Substitutions in a minibinder against a bacterial PEP-CTERM protein

The target was a bacterial PEP-CTERM sorting domain-containing protein.

Target sequence: MRTTIRYSAVGFIAAIAAQSGAGIYVAQDPGIFSPFDNAQVDVIWGGSSAGYTGELQWVETAFESSPQTLWTNKNATPSQTFRVPRLFASGERVDFRYEIISGGIDAFSTNIVADWPQFVVDDSDPLNVIVGVEDIRYPSGDMDHNDAMFRVVFSQAVVPSPGSMALLGAGGLFMVRRRR

Starting binder: QEPPKKYSPEELAAIIAEYNAANPPRFIEEPQSDGTVKWGWEYPTNPEAKRVKAKFKRLIKSHRDAQ

The predicted pose of the binder on its target:
Amino acid sequence: MRTTIRYSAVGFIAAIAAQSGAGIYVAQDPGIFSPFDNAQVDVIWGGSSAGYTGELQWVETAFESSPQTLWTNKNATPSQTFRVPRLFASGERVDFRYEIISGGIDAFSTNIVADWPQFVVDDSDPLNVIVGVEDIRYPSGDMDHNDAMFRVVFSQAVVPSPGSMALLGAGGLFMVRRRR
Amino acid sequence: QEPPKKYSPEELAAIIAEYNAANPPRFIEEPQSDGTVKWGWEYPTNPEAKRVKAKFKRLIKSHRDAQ
């Protein structure tokens, strides 16, 4: 009885399909979500392979009319960092817009469904999300997403510890005040 | 020839899932001559990945044209 061939082919196909797609995706909702409350957000420049000049912008999800510029792909310095000027709540979206300002005229936003093919996101580490942008409007271009790349980094705000405040007050003033 | 087709959210999810399964990007780092490192994505080049990518581009173009 020769059954081994049928098992191998079926099992192999099923195993491959079961392992696909974790953590890296293209043309899906490129949602970048804060993993905790009071999150500080830093955007770190990763580089560009592009002829066009594009401007990376931070946008409020509900308000694209007031984007804040980080840099262009041509003037950004290596590892240049932008601190988004507010804190984010757990589960809150962080959205970006990439605007072509030379060589073409277009713009793409992570919160606009029609623009999702222009983005790839690797959120396998949710504290350090990697984003790639395709600056040629789909379906033109290669969809290689190397035209602008950046990292979105989440950290919690550092608060002064009560012990540090108490130690500073007690230590300095305690030695002086107690002898009196 | 064929009129543009607007896909439902479920149909779009399936189209996207098929593309992502066949064309998973791999993050790469490329050293530059100035000592910095440029980031990029490397995609599969096998014939199935190419066929699925071409299908994906056609279907999404049709969806965009129907909006």

All structures and effects on binding described here were computed predictions, and none was measured.

1. I16→L scored level with the starting design and was not kept. In the binder's first helix, isoleucine had touched target A27 and Q28, while leucine touched only A27. Exchanging these similar hydrophobic side chains apparently mattered little.

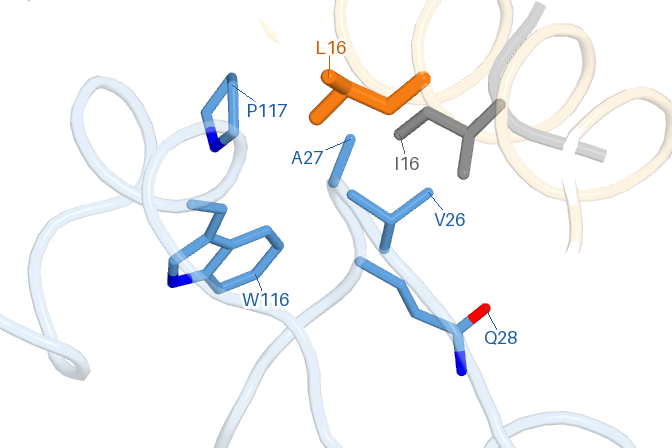
I16→L near target A27 and Q28, with the old side chain gray, the new one orange and target residues blue. Dashes in these pictures mark polar contacts in a single prediction; some don't hold up in repeat predictions, and the text doesn't count them.

2. K38→P scored below the starting design. Lysine, in the binder's second strand, had only grazed target S49, and proline grazed G46. The binder shifted, gaining some contacts but losing others, including that of its F27 with target M149. Proline lacks a backbone NH and suits strands poorly, which may explain the shift.

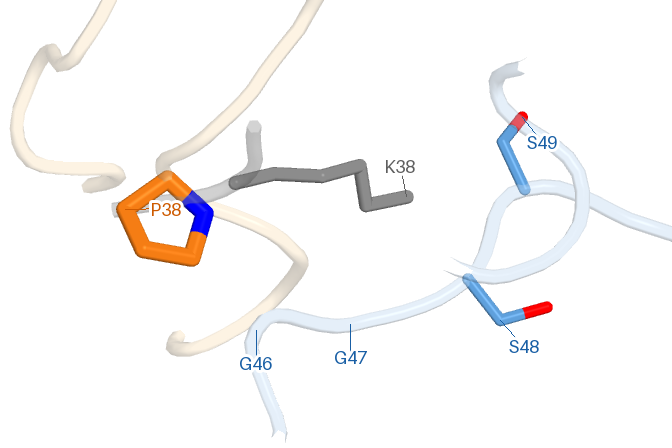
K38→P beside target G46 through S49.

3. W41→Q + Y43→H fell far below the starting design, and the binder could not be placed reliably. W41, in the second strand, had covered target V120, D122, I130, G132, H145 and M149, while Y43, in the following loop, had hydrogen-bonded to H145. Smaller polar side chains probably could not replace that broad surface.

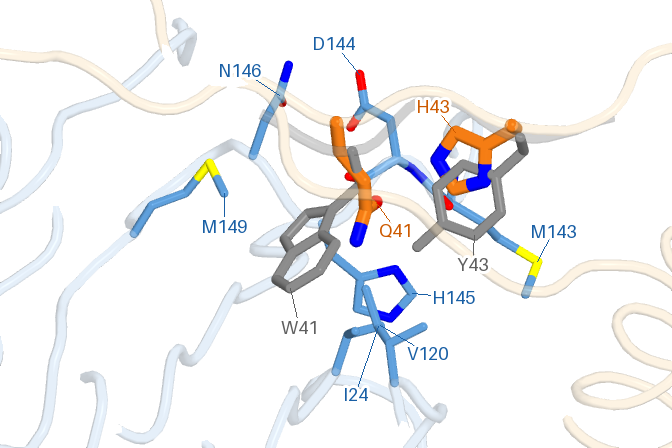
W41→Q + Y43→H near target V120, H145 and M149.

4. I16→V + G40→S left the score essentially unchanged, and the starting design stayed. Valine kept isoleucine's contacts with target A27 and Q28. Serine in the second strand, like the glycine before it, only brushed target N146 and M149.

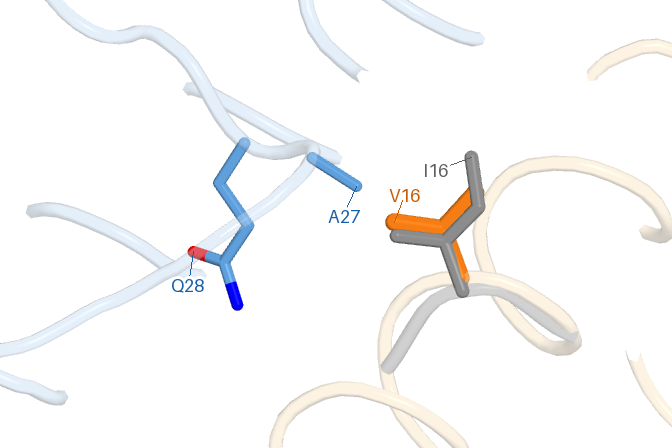
I16→V by target A27 and Q28, with the old binder overlaid on the new pose.

5. With F27→T + Y43→F, the design scored below the start and its placement was uncertain. The pair removed the first-strand ring that had rested against target I130 and M149, along with the tyrosine hydroxyl available to bond with H145. Either loss could have been responsible.

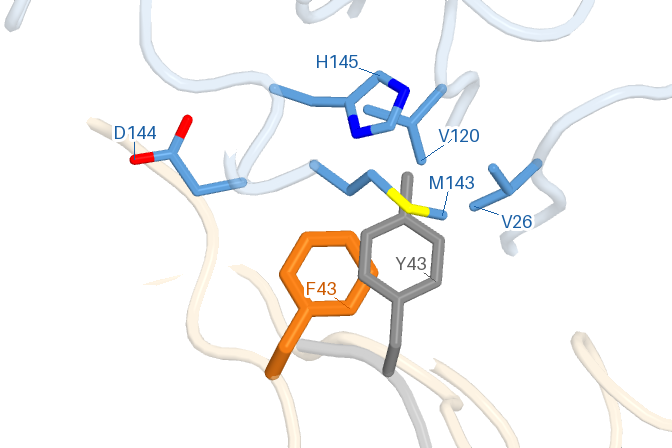
Y43→F near target D144 and H145.

6. I16→V + Y43→W scored above the start and became the best design so far. Valine again met target A27 and Q28. Tryptophan exchanged tyrosine's hydrogen bond to target H145 for one to the D144 backbone, and lay against V120, D144 and H145. The larger ring plausibly fitted this patch better, although neither substitution was tested alone.

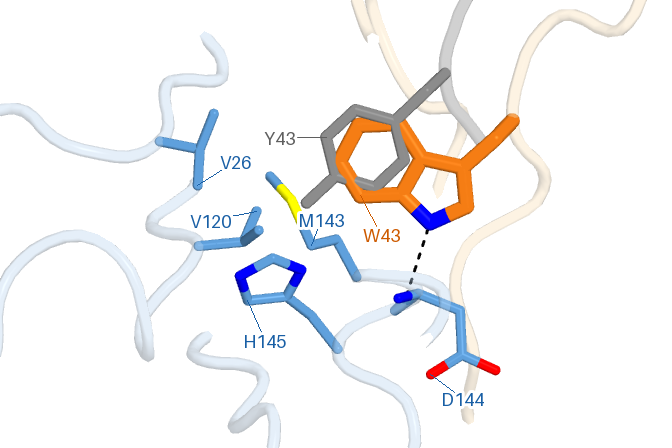
Y43→W among target V120, D144 and H145.

7. V16→Y lifted the score above the round 6 design and was carried forward. Valine had reached only target A27 and Q28. Tyrosine gave up Q28 but extended to V113, W116 and P117, hydrogen-bonding to the V113 backbone. A long ring with a polar tip seemed to bridge two target loops that the shorter side chains had not spanned.

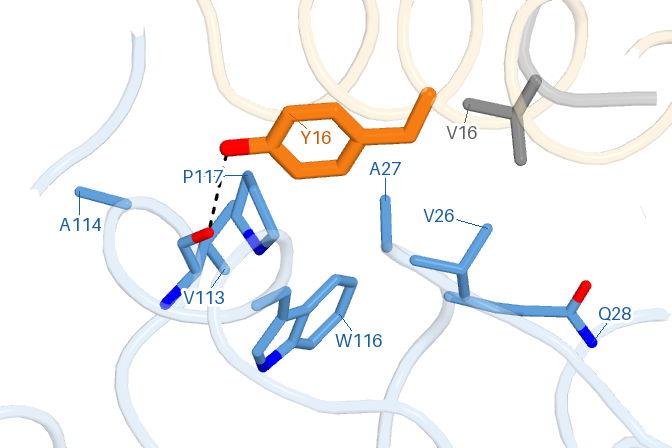
V16→Y between target A27 and V113, W116 and P117.

8. Y19→W came in below the best design so far. In the first helix, tyrosine had touched target V26, A27 and M143, and tryptophan kept only V26 and M143. The extra bulk found no new partner and may have fitted less well.

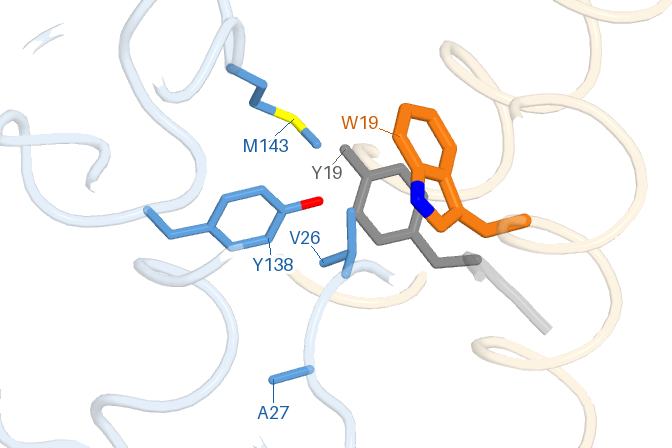
Y19→W near target V26, A27 and M143.

9. Y16→R also scored below the round 7 design. Arginine hydrogen-bonded to the backbone of target A27 and touched Q28 and W116, but lost tyrosine's contacts with V113 and P117. A flexible, charged chain was probably a poorer match than a ring for this largely uncharged spot.

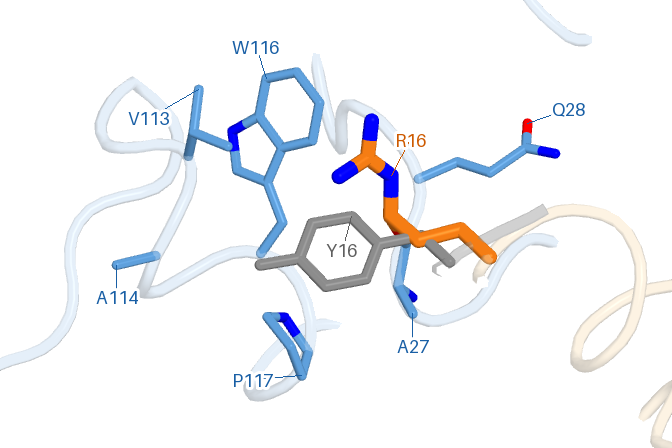
Y16→R near target A27, Q28 and W116.

10. Y19→F + F27→D dropped far below the best design so far. Phenylalanine at 19 kept target V26 and M143 but lost A27. Aspartate at 27 gave up the hydrophobic contacts with target I130 and M149 and put a negative charge near D122. Repulsion likely contributed, though the two effects were not separated.

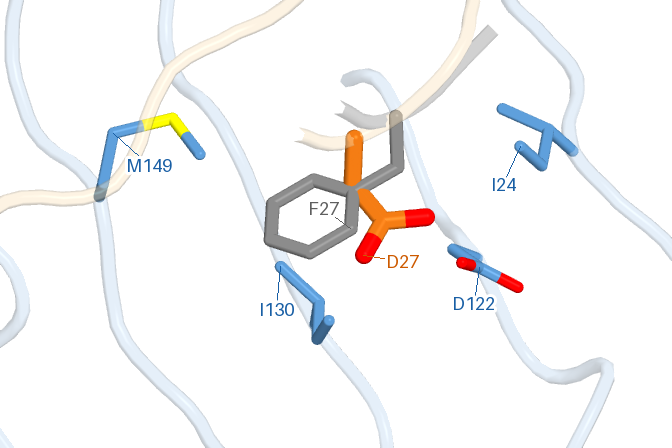
F27→D near target D122, I130 and M149.

11. For P25→Q + K53→L, the score was far below the round 7 design. The loop proline had nestled against target I24 and V120, whereas glutamine only skimmed G21, I24 and Y25. Leucine in the second helix kept lysine's contact with target M143. Binder Y16 also lost V113, W116 and P117, perhaps because a looser loop disturbed the preceding helix.

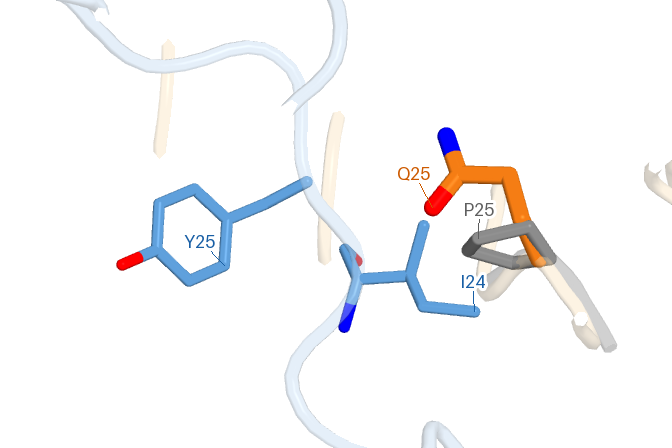
P25→Q by target I24 and Y25, with the old binder overlaid on the new pose.

12. Y16→W + F27→L scored below the best design so far, and the binder shifted. Tryptophan kept target A27 and P117 and gained V26 and Q28, but lost V113 and W116. Leucine retained I130 without reaching M149. Staying aromatic at 16 and hydrophobic at 27 was not enough in this pairing.

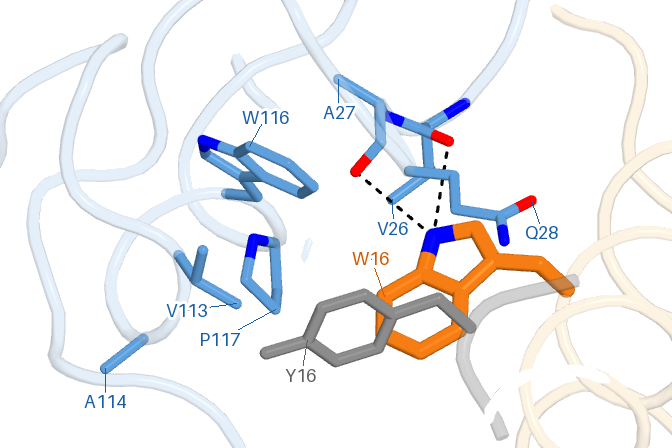
Y16→W near target V26, A27, Q28 and P117.

13. F27→S + K61→H likewise landed below the round 7 design. Serine lost target M149 and scarcely reached I130. Histidine in the second helix kept lysine's contact with target P139 and added Y138, which may not have made up for the missing ring at 27.

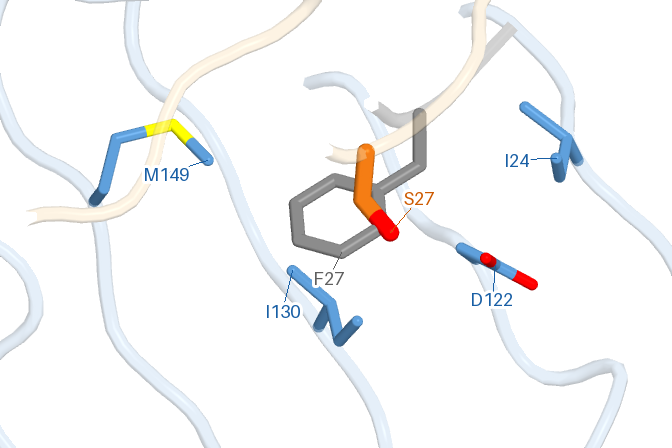
F27→S near target I130 and M149.

14. L12→R + W39→F scored far above the round 7 design and became the best design so far. Leucine in the first helix had made no lasting contact. Arginine formed a salt bridge with target D115, hydrogen-bonded to its backbone and leaned against W116. In the second strand, phenylalanine kept tryptophan's contacts with target G46, M149, F150 and R151, lost I130, and made a backbone hydrogen bond with G46. Binder Y16 also exchanged its bond to target V113 for one to P117. Charge pairing and strand pairing could both have helped, and neither substitution was isolated.

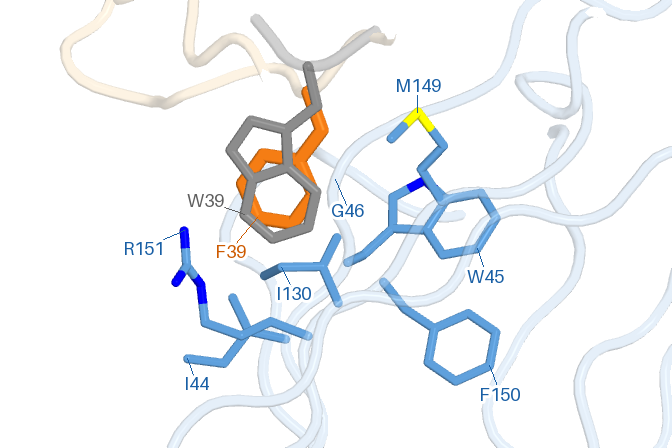
W39→F among target G46, M149, F150 and R151.

15. K53→R + R64→L sank far below that new design. Arginine at 53 still touched target M143 but lost lysine's hydrogen bond to the D142 backbone. Near the end of the second helix, R64 had lain against target R137 and bonded to the Y138 backbone, while leucine only grazed A114 and P117. Binder R12 also lost contacts with target D115. These losses apparently outweighed any relief from removing a positive charge beside R137.

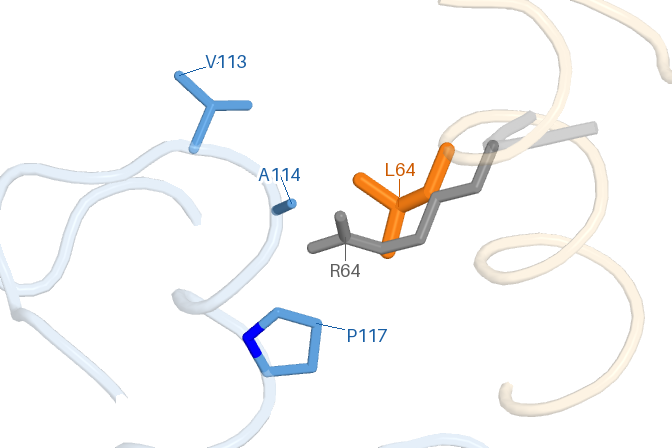
R64→L near target A114 and P117, with the old binder overlaid on the new pose.

16. F27→L + W41→D scored far below the best design so far, with no dependable placement on the target. Both rings had covered target I130 and M149, and W41 had also reached I24, V120 and H145. A short acidic side chain was probably ill suited to this mostly hydrophobic patch bordered by target D122.

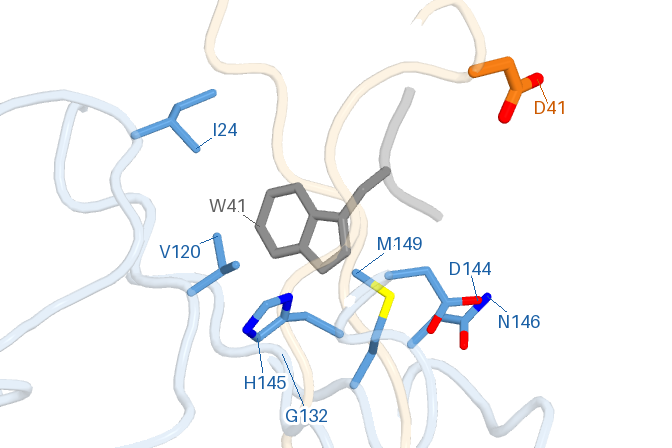
W41→D near target V120, H145 and M149, with the variant overlaid on the earlier design's pose.

17. Y16→M + F27→N finished below the round 14 design. Methionine touched target Q28, W116 and P117 but lost V26, A27 and tyrosine's hydrogen bond to the P117 backbone. Asparagine kept I130 but not M149. The loss of either ring could account for the decline.

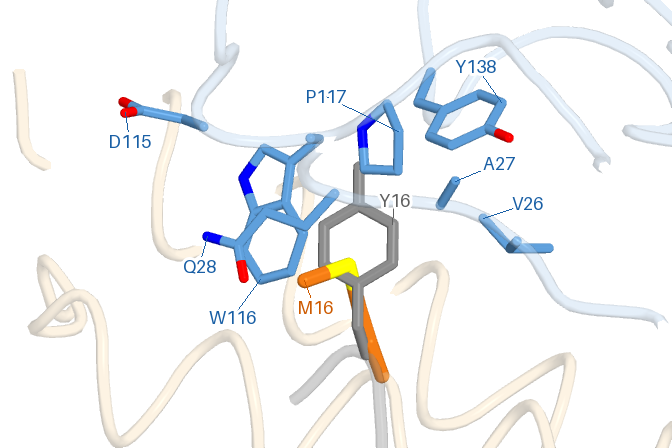
Y16→M near target Q28, W116 and P117.

The best design overall came from round 14 and differed from the start by L12→R + I16→Y + W39→F + Y43→W. It scored far above the start, with a confidently predicted interface.

Final binder: QEPPKKYSPEERAAIYAEYNAANPPRFIEEPQSDGTVKFGWEWPTNPEAKRVKAKFKRLIKSHRDAQ

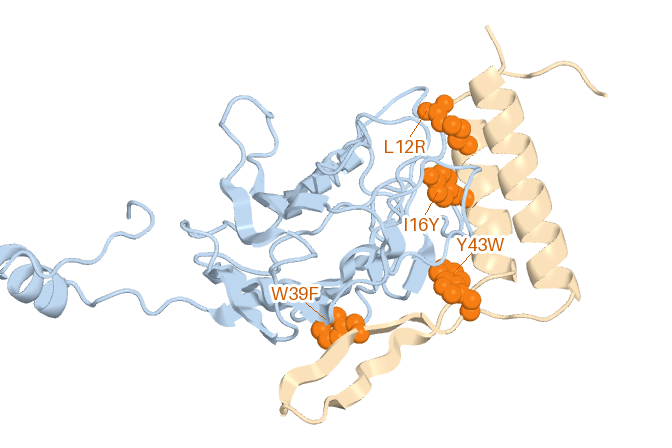
The final complex, with the target pale blue, the binder pale orange and the side chains that differ from the start as orange spheres.

Against this target, the predictions favored a cluster of aromatic binder residues: F27 over target I130 and M149, F39 beside G46 and M149 through R151, W41 across V120, I130 and H145, and W43 against V120, D144 and H145. In the first helix, they favored tyrosine at 16, bridging target A27 and W116, and tyrosine over tryptophan at 19. The best design also held P25 against target I24, paired R12 with D115, and used K53 and R64 to hydrogen-bond to the backbone of D142 and Y138. Apart from the two tyrosines, these preferences rested on paired substitutions and were less certain.

The predictions argued against proline in the strand at 38, arginine at 16, and acidic side chains at 27 or 41, close to target D122. Every design that gave up F27 or W41 scored below its parent, though always alongside a second substitution.